The target is a bacterial plasmid stabilization protein.

Target sequence: MYEILLERQAEKDLKRLPPVIFARIISHLKGLAENPKPVGCRKIVGAEYDWRIRVGDYRIIYELDDKLHTVKVWRIKHRREAYR

Starting antibody Fv (heavy H: and light L:, each numbered sequentially; target residues carry no prefix): VH: QVQLVESGGGSVQPGRSLRLSCEASGFNFEFSILHWVRQPPGKGLEWVSSILIFEAFTAYADSVKGRFTISRDNARNSLYLQMNSLRLEDTAFYYCAKGLGDRLSLYTGLAYWGQGTLVTVSS VL: QSVLTQPPSASGTPGQRVTISCSGSSSNIGRAFVYWYQQLPGTAPKLLIYRNNERPSGVPDRFSGSRSGTSASLAISGLRSEDEADYYCAAWDSSDFLRLVFGTGTKVTVL

The predicted pose of the binder on its target:
Amino acid sequence: MYEILLERQAEKDLKRLPPVIFARIISHLKGLAENPKPVGCRKIVGAEYDWRIRVGDYRIIYELDDKLHTVKVWRIKHRREAYR
Amino acid sequence: QVQLVESGGGSVQPGRSLRLSCEASGFNFEFSILHWVRQPPGKGLEWVSSILIFEAFTAYADSVKGRFTISRDNARNSLYLQMNSLRLEDTAFYYCAKGLGDRLSLYTGLAYWGQGTLVTVSS
Amino acid sequence: QSVLTQPPSASGTPGQRVTISCSGSSSNIGRAFVYWYQQLPGTAPKLLIYRNNERPSGVPDRFSGSRSGTSASLAISGLRSEDEADYYCAAWDSSDFLRLVFGTGTKVTVL
Repeated sequence: MYEILLERQAEKDLKRLPPVIFARIISHLKGLAENPKPVGCRKIVGAEYDWRIRVGDYRIIYELDDKLHTVKVWRIKHRREAYR
Repeated sequence: QVQLVESGGGSVQPGRSLRLSCEASGFNFEFSILHWVRQPPGKGLEWVSSILIFEAFTAYADSVKGRFTISRDNARNSLYLQMNSLRLEDTAFYYCAKGLGDRLSLYTGLAYWGQGTLVTVSS
Repeated sequence: QSVLTQPPSASGTPGQRVTISCSGSSSNIGRAFVYWYQQLPGTAPKLLIYRNNERPSGVPDRFSGSRSGTSASLAISGLRSEDEADYYCAAWDSSDFLRLVFGTGTKVTVL
């Protein structure tokens, strides 16, 4: 089981989530702790070590640190925020 | 420097209630996961409850579920444990604790502990 | 309620190596990191080992941890009188959200 660490911006993203979405995100973070490369994860093109998973209209963007067995979450953002 | 200071312990009869408080400083309380751990005198550690950054996301040991309520007041940097329907087996030192590091983290070790407050349940 | 099983006591003379076992299940030690806590008499627990075998700053390298299958072990090499304390293993348990399980505790005595 990996430790899940939220970086500063991901903490702020999490605070802004509606409660139902927050609960789903927390459930997926628990899943990443058990398997950091779940079915449906994708490596982000142009970022050597960044991954994403989809949670409805939201994306969890994370870095996998195999040496420390840590998932570092960078962002939890709505897909539409990428078009702003 | 992280500080956690428990208070509110005391002696009560079975079936009564107590509320424990934990005053916190030296870290970003709002974005911290916080825990209560108890230890009966002369016995081992037992996890009691945890609370995420929102009060709706709590966890409890089976032995206290339905009787104890963990809560937090981010404006006062305070963690609480409301203990109802107290039983003899709830007699213990109660510690509040915080995980390792300055960031919100799941499934980490408990690096910071208070001094504990004693709850005695006896008739 | 789940609990991790430890021997109630262990002892050694100064300079010896003492080991403490910790037995759990596939829902905790079998899939989660093991943490170790040292509790000196009259004090709160102190995080001694995290992530199975890593030491926080200030913990001497004579303390080491390991994990295999559903069991873990803490080793104290070069035993010193200041190591006389209670030791607890702990692990997060996957059977429920944010469930933490402690070991039964081991009193280490320095003879």

Every structure described here, and every gain or loss in binding, was computed rather than measured.

The first mutant, H:L104E, was predicted to be damaging. In CDR-H3, H:Leu104 had packed against Leu6 and Glu11 while its backbone hydrogen-bonded to them. Glutamate only grazed this patch, probably because a carboxylate suits neither the nonpolar Leu6 nor the acidic Glu11. The starting design remained the baseline.

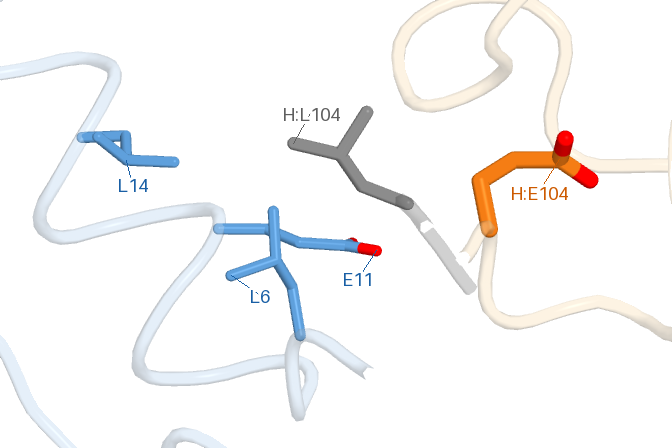
H:L104E beside Leu6, Glu11 and Leu14, with the old side chain gray, the new one orange and target residues blue. Only one of the repeated predictions is pictured each time, with dashes for its possible hydrogen bonds; the text goes by what most predictions agree on, which may be fewer bonds.

With H:I53R, predicted binding was greatly reduced. H:Ile53 in CDR-H2 had rested on Leu14 and Phe22, and with arginine the complex could not be modelled reliably. A long, charged side chain was presumably hard to accommodate against these hydrophobic helix residues.

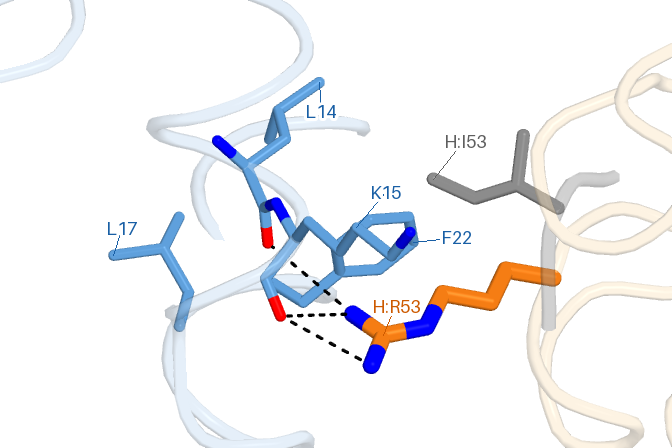
H:I53R with Leu14, Lys15, Leu17 and Phe22.

H:F54Y/H:L104V/L:F97Y was predicted to be damaging. H:Val104 preserved the leucine's contacts, and L:Tyr97 in CDR-L3 still lay against Ile26. In CDR-H2, H:Tyr54 kept Phe22 but lost Lys15, and neighboring H:Ile53 slipped off Phe22. That loosening may have mattered, although no single swap could be blamed.

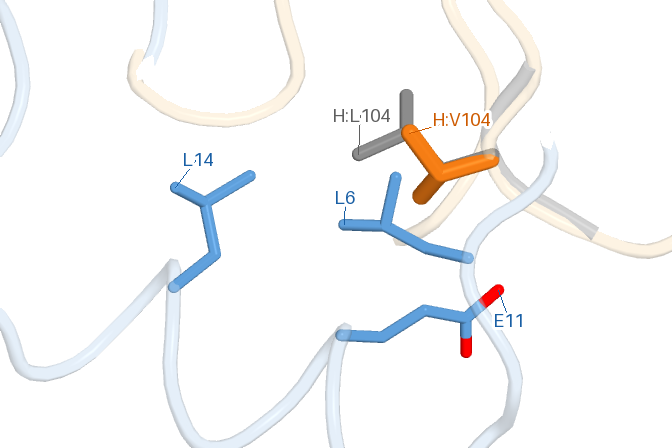
H:L104V with Leu6, Glu11 and Leu14.

Predicted binding was sharply reduced for H:E30G/H:L104V/H:T108P, which had no dependable bound structure. Valine had already proved able to keep the contacts at H:104, so suspicion fell more on the other swaps. Glycine removed the salt bridge from H:Glu30 in CDR-H1 to Lys15, while proline removed the hydrogen bond from H:Thr108 to Glu3 and may have distorted CDR-H3.

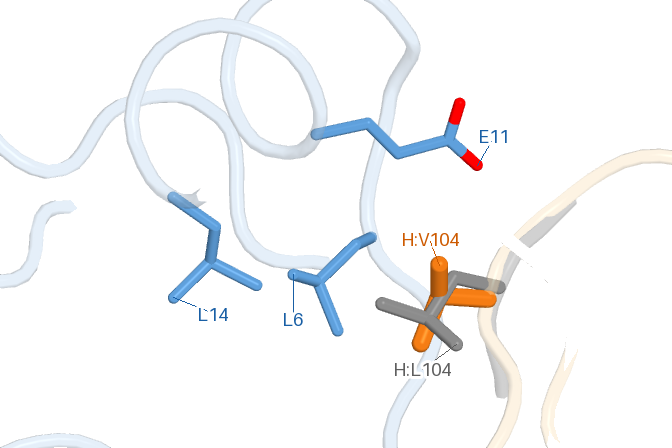
H:L104V near Leu6, Glu11 and Leu14.

H:F54E/H:L104F/H:L106R was predicted to be severely damaging, and its placement on the target was uncertain. Charges replaced H:Phe54, which had packed on Lys15 and Phe22, and H:Leu106, which had packed on Ile4 and paired with its backbone. A bulky ring also entered the site beside Leu6. Any of these could have spoiled the fit.

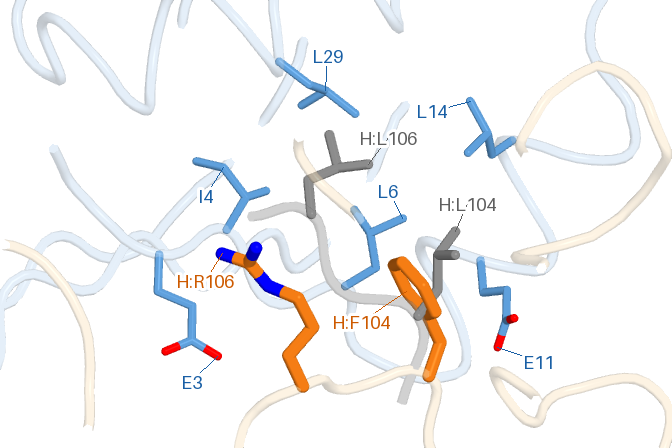
H:L104F/H:L106R with Glu3, Ile4, Leu6, Glu11, Leu14 and Leu29.

For H:Y107H/H:T108K/L:R51Y, predicted binding was again much reduced, with no trustworthy pose. H:Tyr107 had covered Met1, Lys30 and Ala33, a surface that the smaller histidine might not span. The other swaps removed partners of Glu3: the hydroxyl of H:Thr108 and the salt bridge from L:Arg51 in CDR-L2. Offering a lysine near that glutamate evidently did not compensate.

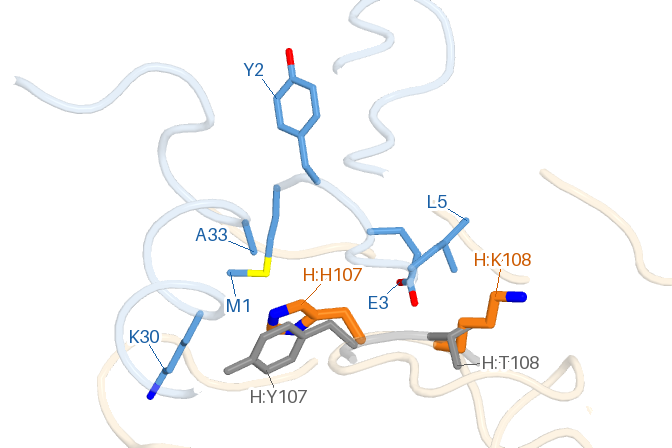
H:Y107H/H:T108K with Met1, Glu3, Leu5, Lys30 and Ala33.

H:E55R/H:G101S/H:T108S was predicted to be advantageous and became the baseline. H:Glu55 had made no lasting contact, whereas arginine lay against Phe22 and hydrogen-bonded to the backbone of Lys15 and Leu17. Carbonyls left exposed at the end of a helix are natural partners for a guanidinium group. H:Ser101 merely brushed Leu5, H:Ser108 kept the bond to Glu3, and some light-chain contacts with Glu3 disappeared. Arginine was the likeliest source of the gain, but it was not tested alone.

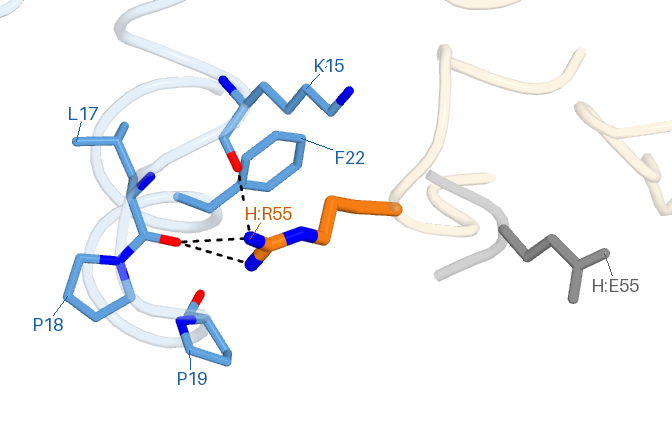
H:E55R with Lys15, Leu17, Pro18, Pro19 and Phe22, the old binder laid onto the new pose.

Predicted binding was improved by H:F54L/H:F57L/L:N53S, which was carried forward as the baseline. H:Leu54 kept Lys15 and traded Phe22 for Leu14, while H:Leu57 met Ile26 in place of Phe22 and Ala23. H:Ile53 lost its contact with Phe22, and L:53 stayed out of the interface. Smaller hydrophobic side chains may have fitted better around the new H:Arg55, though the contributions could not be separated.

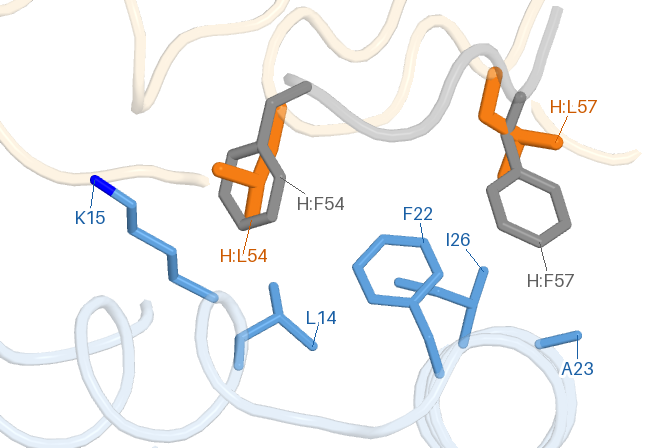
H:F54L/H:F57L with Leu14, Lys15, Phe22, Ala23 and Ile26.

H:E30Q/H:L106R/H:S108N was predicted to be highly damaging, and no convincing complex emerged. Glutamine lacked the charge for the Lys15 salt bridge, and asparagine altered a hydrogen-bonding partner of Glu3. As in the earlier mutant containing H:L106R, a charge replaced the leucine against Ile4, which suggested, without proving, that this site needed a nonpolar residue.

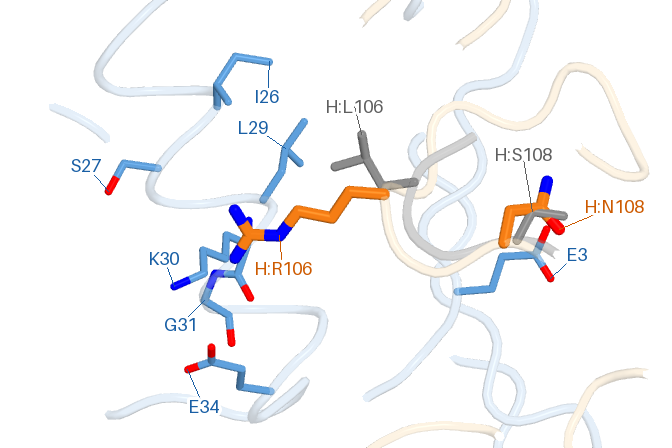
H:L106R/H:S108N with Glu3, Ile26, Leu29, Lys30 and Glu34, the mutant laid onto the earlier design's pose.

The single swap H:E30D greatly reduced predicted binding. Glutamate had packed against Lys15 and formed a salt bridge with it, but aspartate held no stable contact. H:Ser105 also left Leu5 for a hydrogen bond to Glu3. Since the charge was unchanged, the likely problem was reach: aspartate is shorter by one methylene.

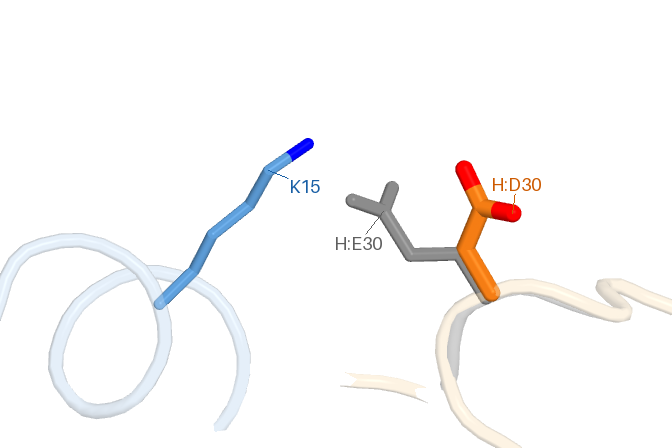
H:E30D beside Lys15.

H:F31N/H:L54R/H:R55N was predicted to be very damaging. In CDR-H1, H:Asn31 hydrogen-bonded to Glu11 and Lys15, on which the phenylalanine had packed. H:Arg54 took over the backbone bonds to Lys15 and Leu17 and the contact with Phe22, leaving H:Asn55 idle. Those arginine contacts thus survived, but the leucine's packing on Leu14 and Lys15 did not, and the added polar bonds apparently failed to repay the lost nonpolar surface.

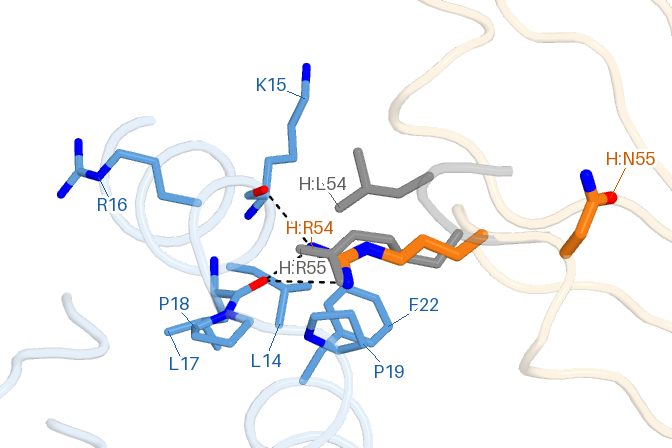
H:L54R/H:R55N with Leu14, Lys15, Leu17, Pro19 and Phe22.

With L:W92H, predicted binding was improved, making this mutant the baseline. Neither residue at this CDR-L3 position touched the target steadily. Elsewhere, H:Ser105 gained a hydrogen bond to Glu3, H:Leu106 reached Leu29, and L:Phe33 met Met1. Meanwhile L:Arg31 and L:Ala32 let go of Met1, and H:Arg103 of Leu5. The smaller ring may have let nearby loops settle differently, but direct contacts did not explain the gain.

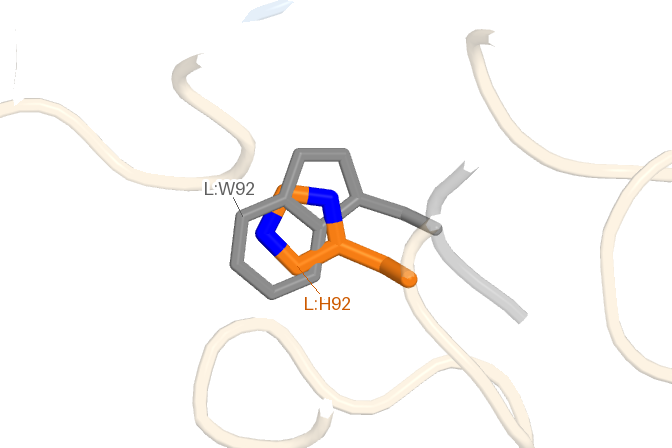
L:W92H, with no target residue close enough to be drawn.

Trimming a side chain with H:L54A was predicted to be damaging. Alanine lost the leucine's packing on Leu14 and Lys15. H:Arg55 picked up contacts with those residues and H:Phe31 reached Lys12, but these adjustments did not make up the difference. A methyl group was probably too small to fill the site.

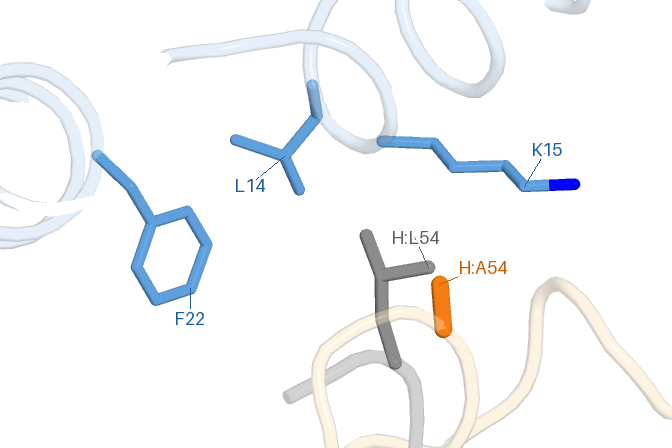
H:L54A with Leu14, Lys15 and Phe22.

H:F31N/L:R31L/L:F97L left predicted binding much reduced. H:Asn31 again replaced an aromatic ring with hydrogen bonds to Glu11 and Lys15, and H:Glu30 stopped packing on Lys15. In CDR-L1, L:Leu31 gained a backbone bond to Met1 but gave up the salt bridge to Glu34, while L:Leu97 retained Ile26 and Lys30. The lost ring at H:31 and the lost charge were both plausible causes.

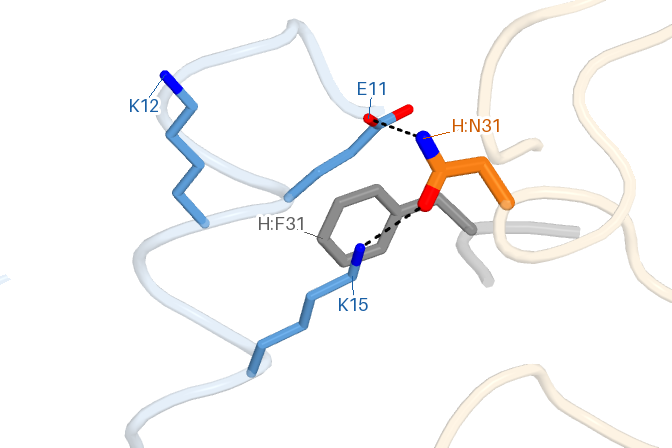
H:F31N with Glu11, Lys12 and Lys15.

H:F31R/H:R55Q/L:R31D was predicted to be severely damaging, and its binding mode was unresolved. Judging from the baseline, H:Arg31 would have brought positive charge near Lys15, and L:Asp31 negative charge near Glu34. H:Gln55 may also have been too short to reproduce the arginine's bonds to the target backbone.

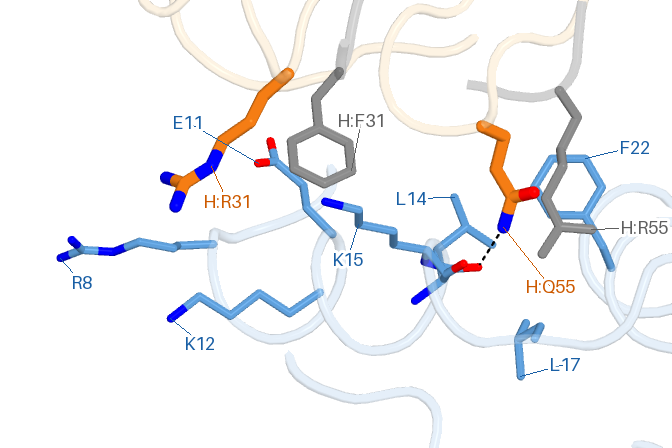
H:F31R/H:R55Q with Arg8, Glu11, Lys12, Lys15, Leu17 and Phe22.

A large reduction in predicted binding followed H:E30D/H:L54F/H:R55P. H:Asp30 only skimmed Lys15, and H:Phe54 packed on Lys15 without Leu14. H:Pro55 still touched Phe22 but could donate no hydrogen bonds to the backbone of Lys15 and Leu17. Because H:E30D had been very costly alone, the other swaps' share was unclear.

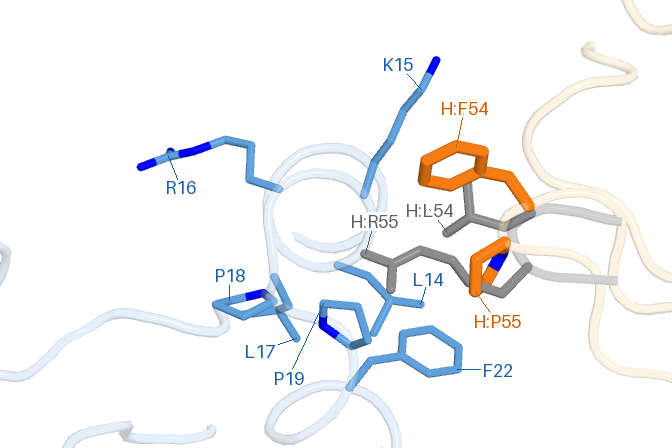
H:L54F/H:R55P with Leu14, Lys15, Leu17, Pro19 and Phe22.

H:S101Y/H:L104Y/H:S105V was predicted to be strongly damaging. H:Tyr101 found no stable partner, H:Tyr104 lost the leucine's packing and backbone bonds at Leu6 and Glu11, and H:Val105 had no hydroxyl for Glu3. A new salt bridge from H:Arg103 to Glu7 did not rescue it. The added bulk probably kept CDR-H3 from lying along the target strand.

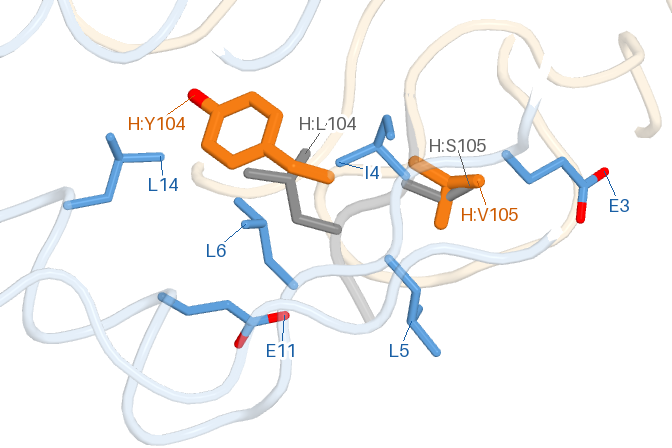
H:L104Y/H:S105V with Glu3, Ile4, Leu5, Leu6 and Glu11.

For H:L106A, predicted binding was greatly reduced. Leucine had packed against Ile4 and Leu29, and alanine lost both that packing and the backbone hydrogen bond to Ile4. Since alanine has the same backbone groups, the leucine side chain probably anchored the loop where it could pair with the strand.

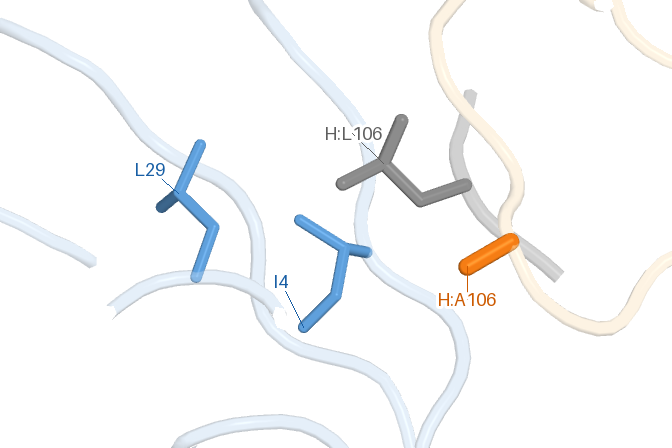
H:L106A with Ile4 and Leu29.

The best design overall carried H:F54L/H:E55R/H:F57L/H:G101S/H:T108S/L:N53S/L:W92H. Its predicted binding was greatly improved over the start, and its interface was modelled with confidence.

Final sequence: VH: QVQLVESGGGSVQPGRSLRLSCEASGFNFEFSILHWVRQPPGKGLEWVSSILILRALTAYADSVKGRFTISRDNARNSLYLQMNSLRLEDTAFYYCAKGLSDRLSLYSGLAYWGQGTLVTVSS VL: QSVLTQPPSASGTPGQRVTISCSGSSSNIGRAFVYWYQQLPGTAPKLLIYRNSERPSGVPDRFSGSRSGTSASLAISGLRSEDEADYYCAAHDSSDFLRLVFGTGTKVTVL

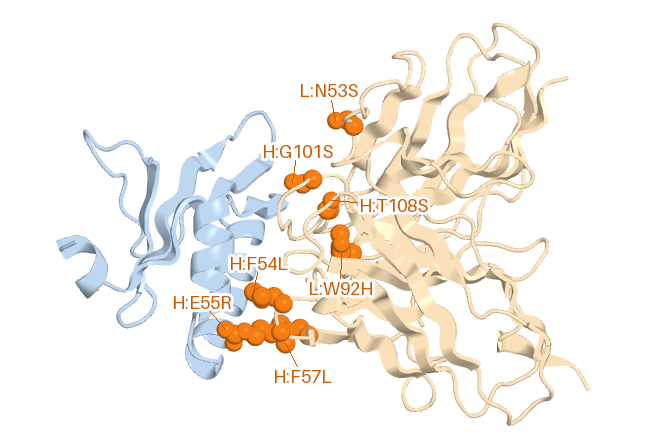
The whole final complex, with the target pale blue, the binder pale orange and side chains that differ from the start as orange spheres.

The predictions favored a CDR-H3 that paired with the target strand at Ile4 and Leu6, held by leucines at H:104 and H:106. Beside them, the hydroxyl of H:Ser105 and the charge of L:Arg51 served Glu3, while H:Tyr107 covered Met1, Lys30 and Ala33. The light chain added L:Arg31 against Glu34 and aromatic packing from L:Phe33 and L:Phe97, and it fared better with histidine than tryptophan at L:92.

Around Lys15, the predictions favored an acid with glutamate's reach at H:30, phenylalanine at H:31 and a leucine-sized hydrophobic residue at H:54. The best design also had arginine at H:55 for the backbone of Lys15 and Leu17, and leucine at H:57 against Phe22, although both arrived with other swaps.

The clearest things to avoid, by these predictions, were arginine at H:53, glutamate at H:104, and shortening the side chains at H:30, H:54 or H:106 to aspartate or alanine. Combined mutants also argued, less directly, against aromatic bulk at H:104, charge at H:106 and trading nonpolar packing for hydrogen bonds.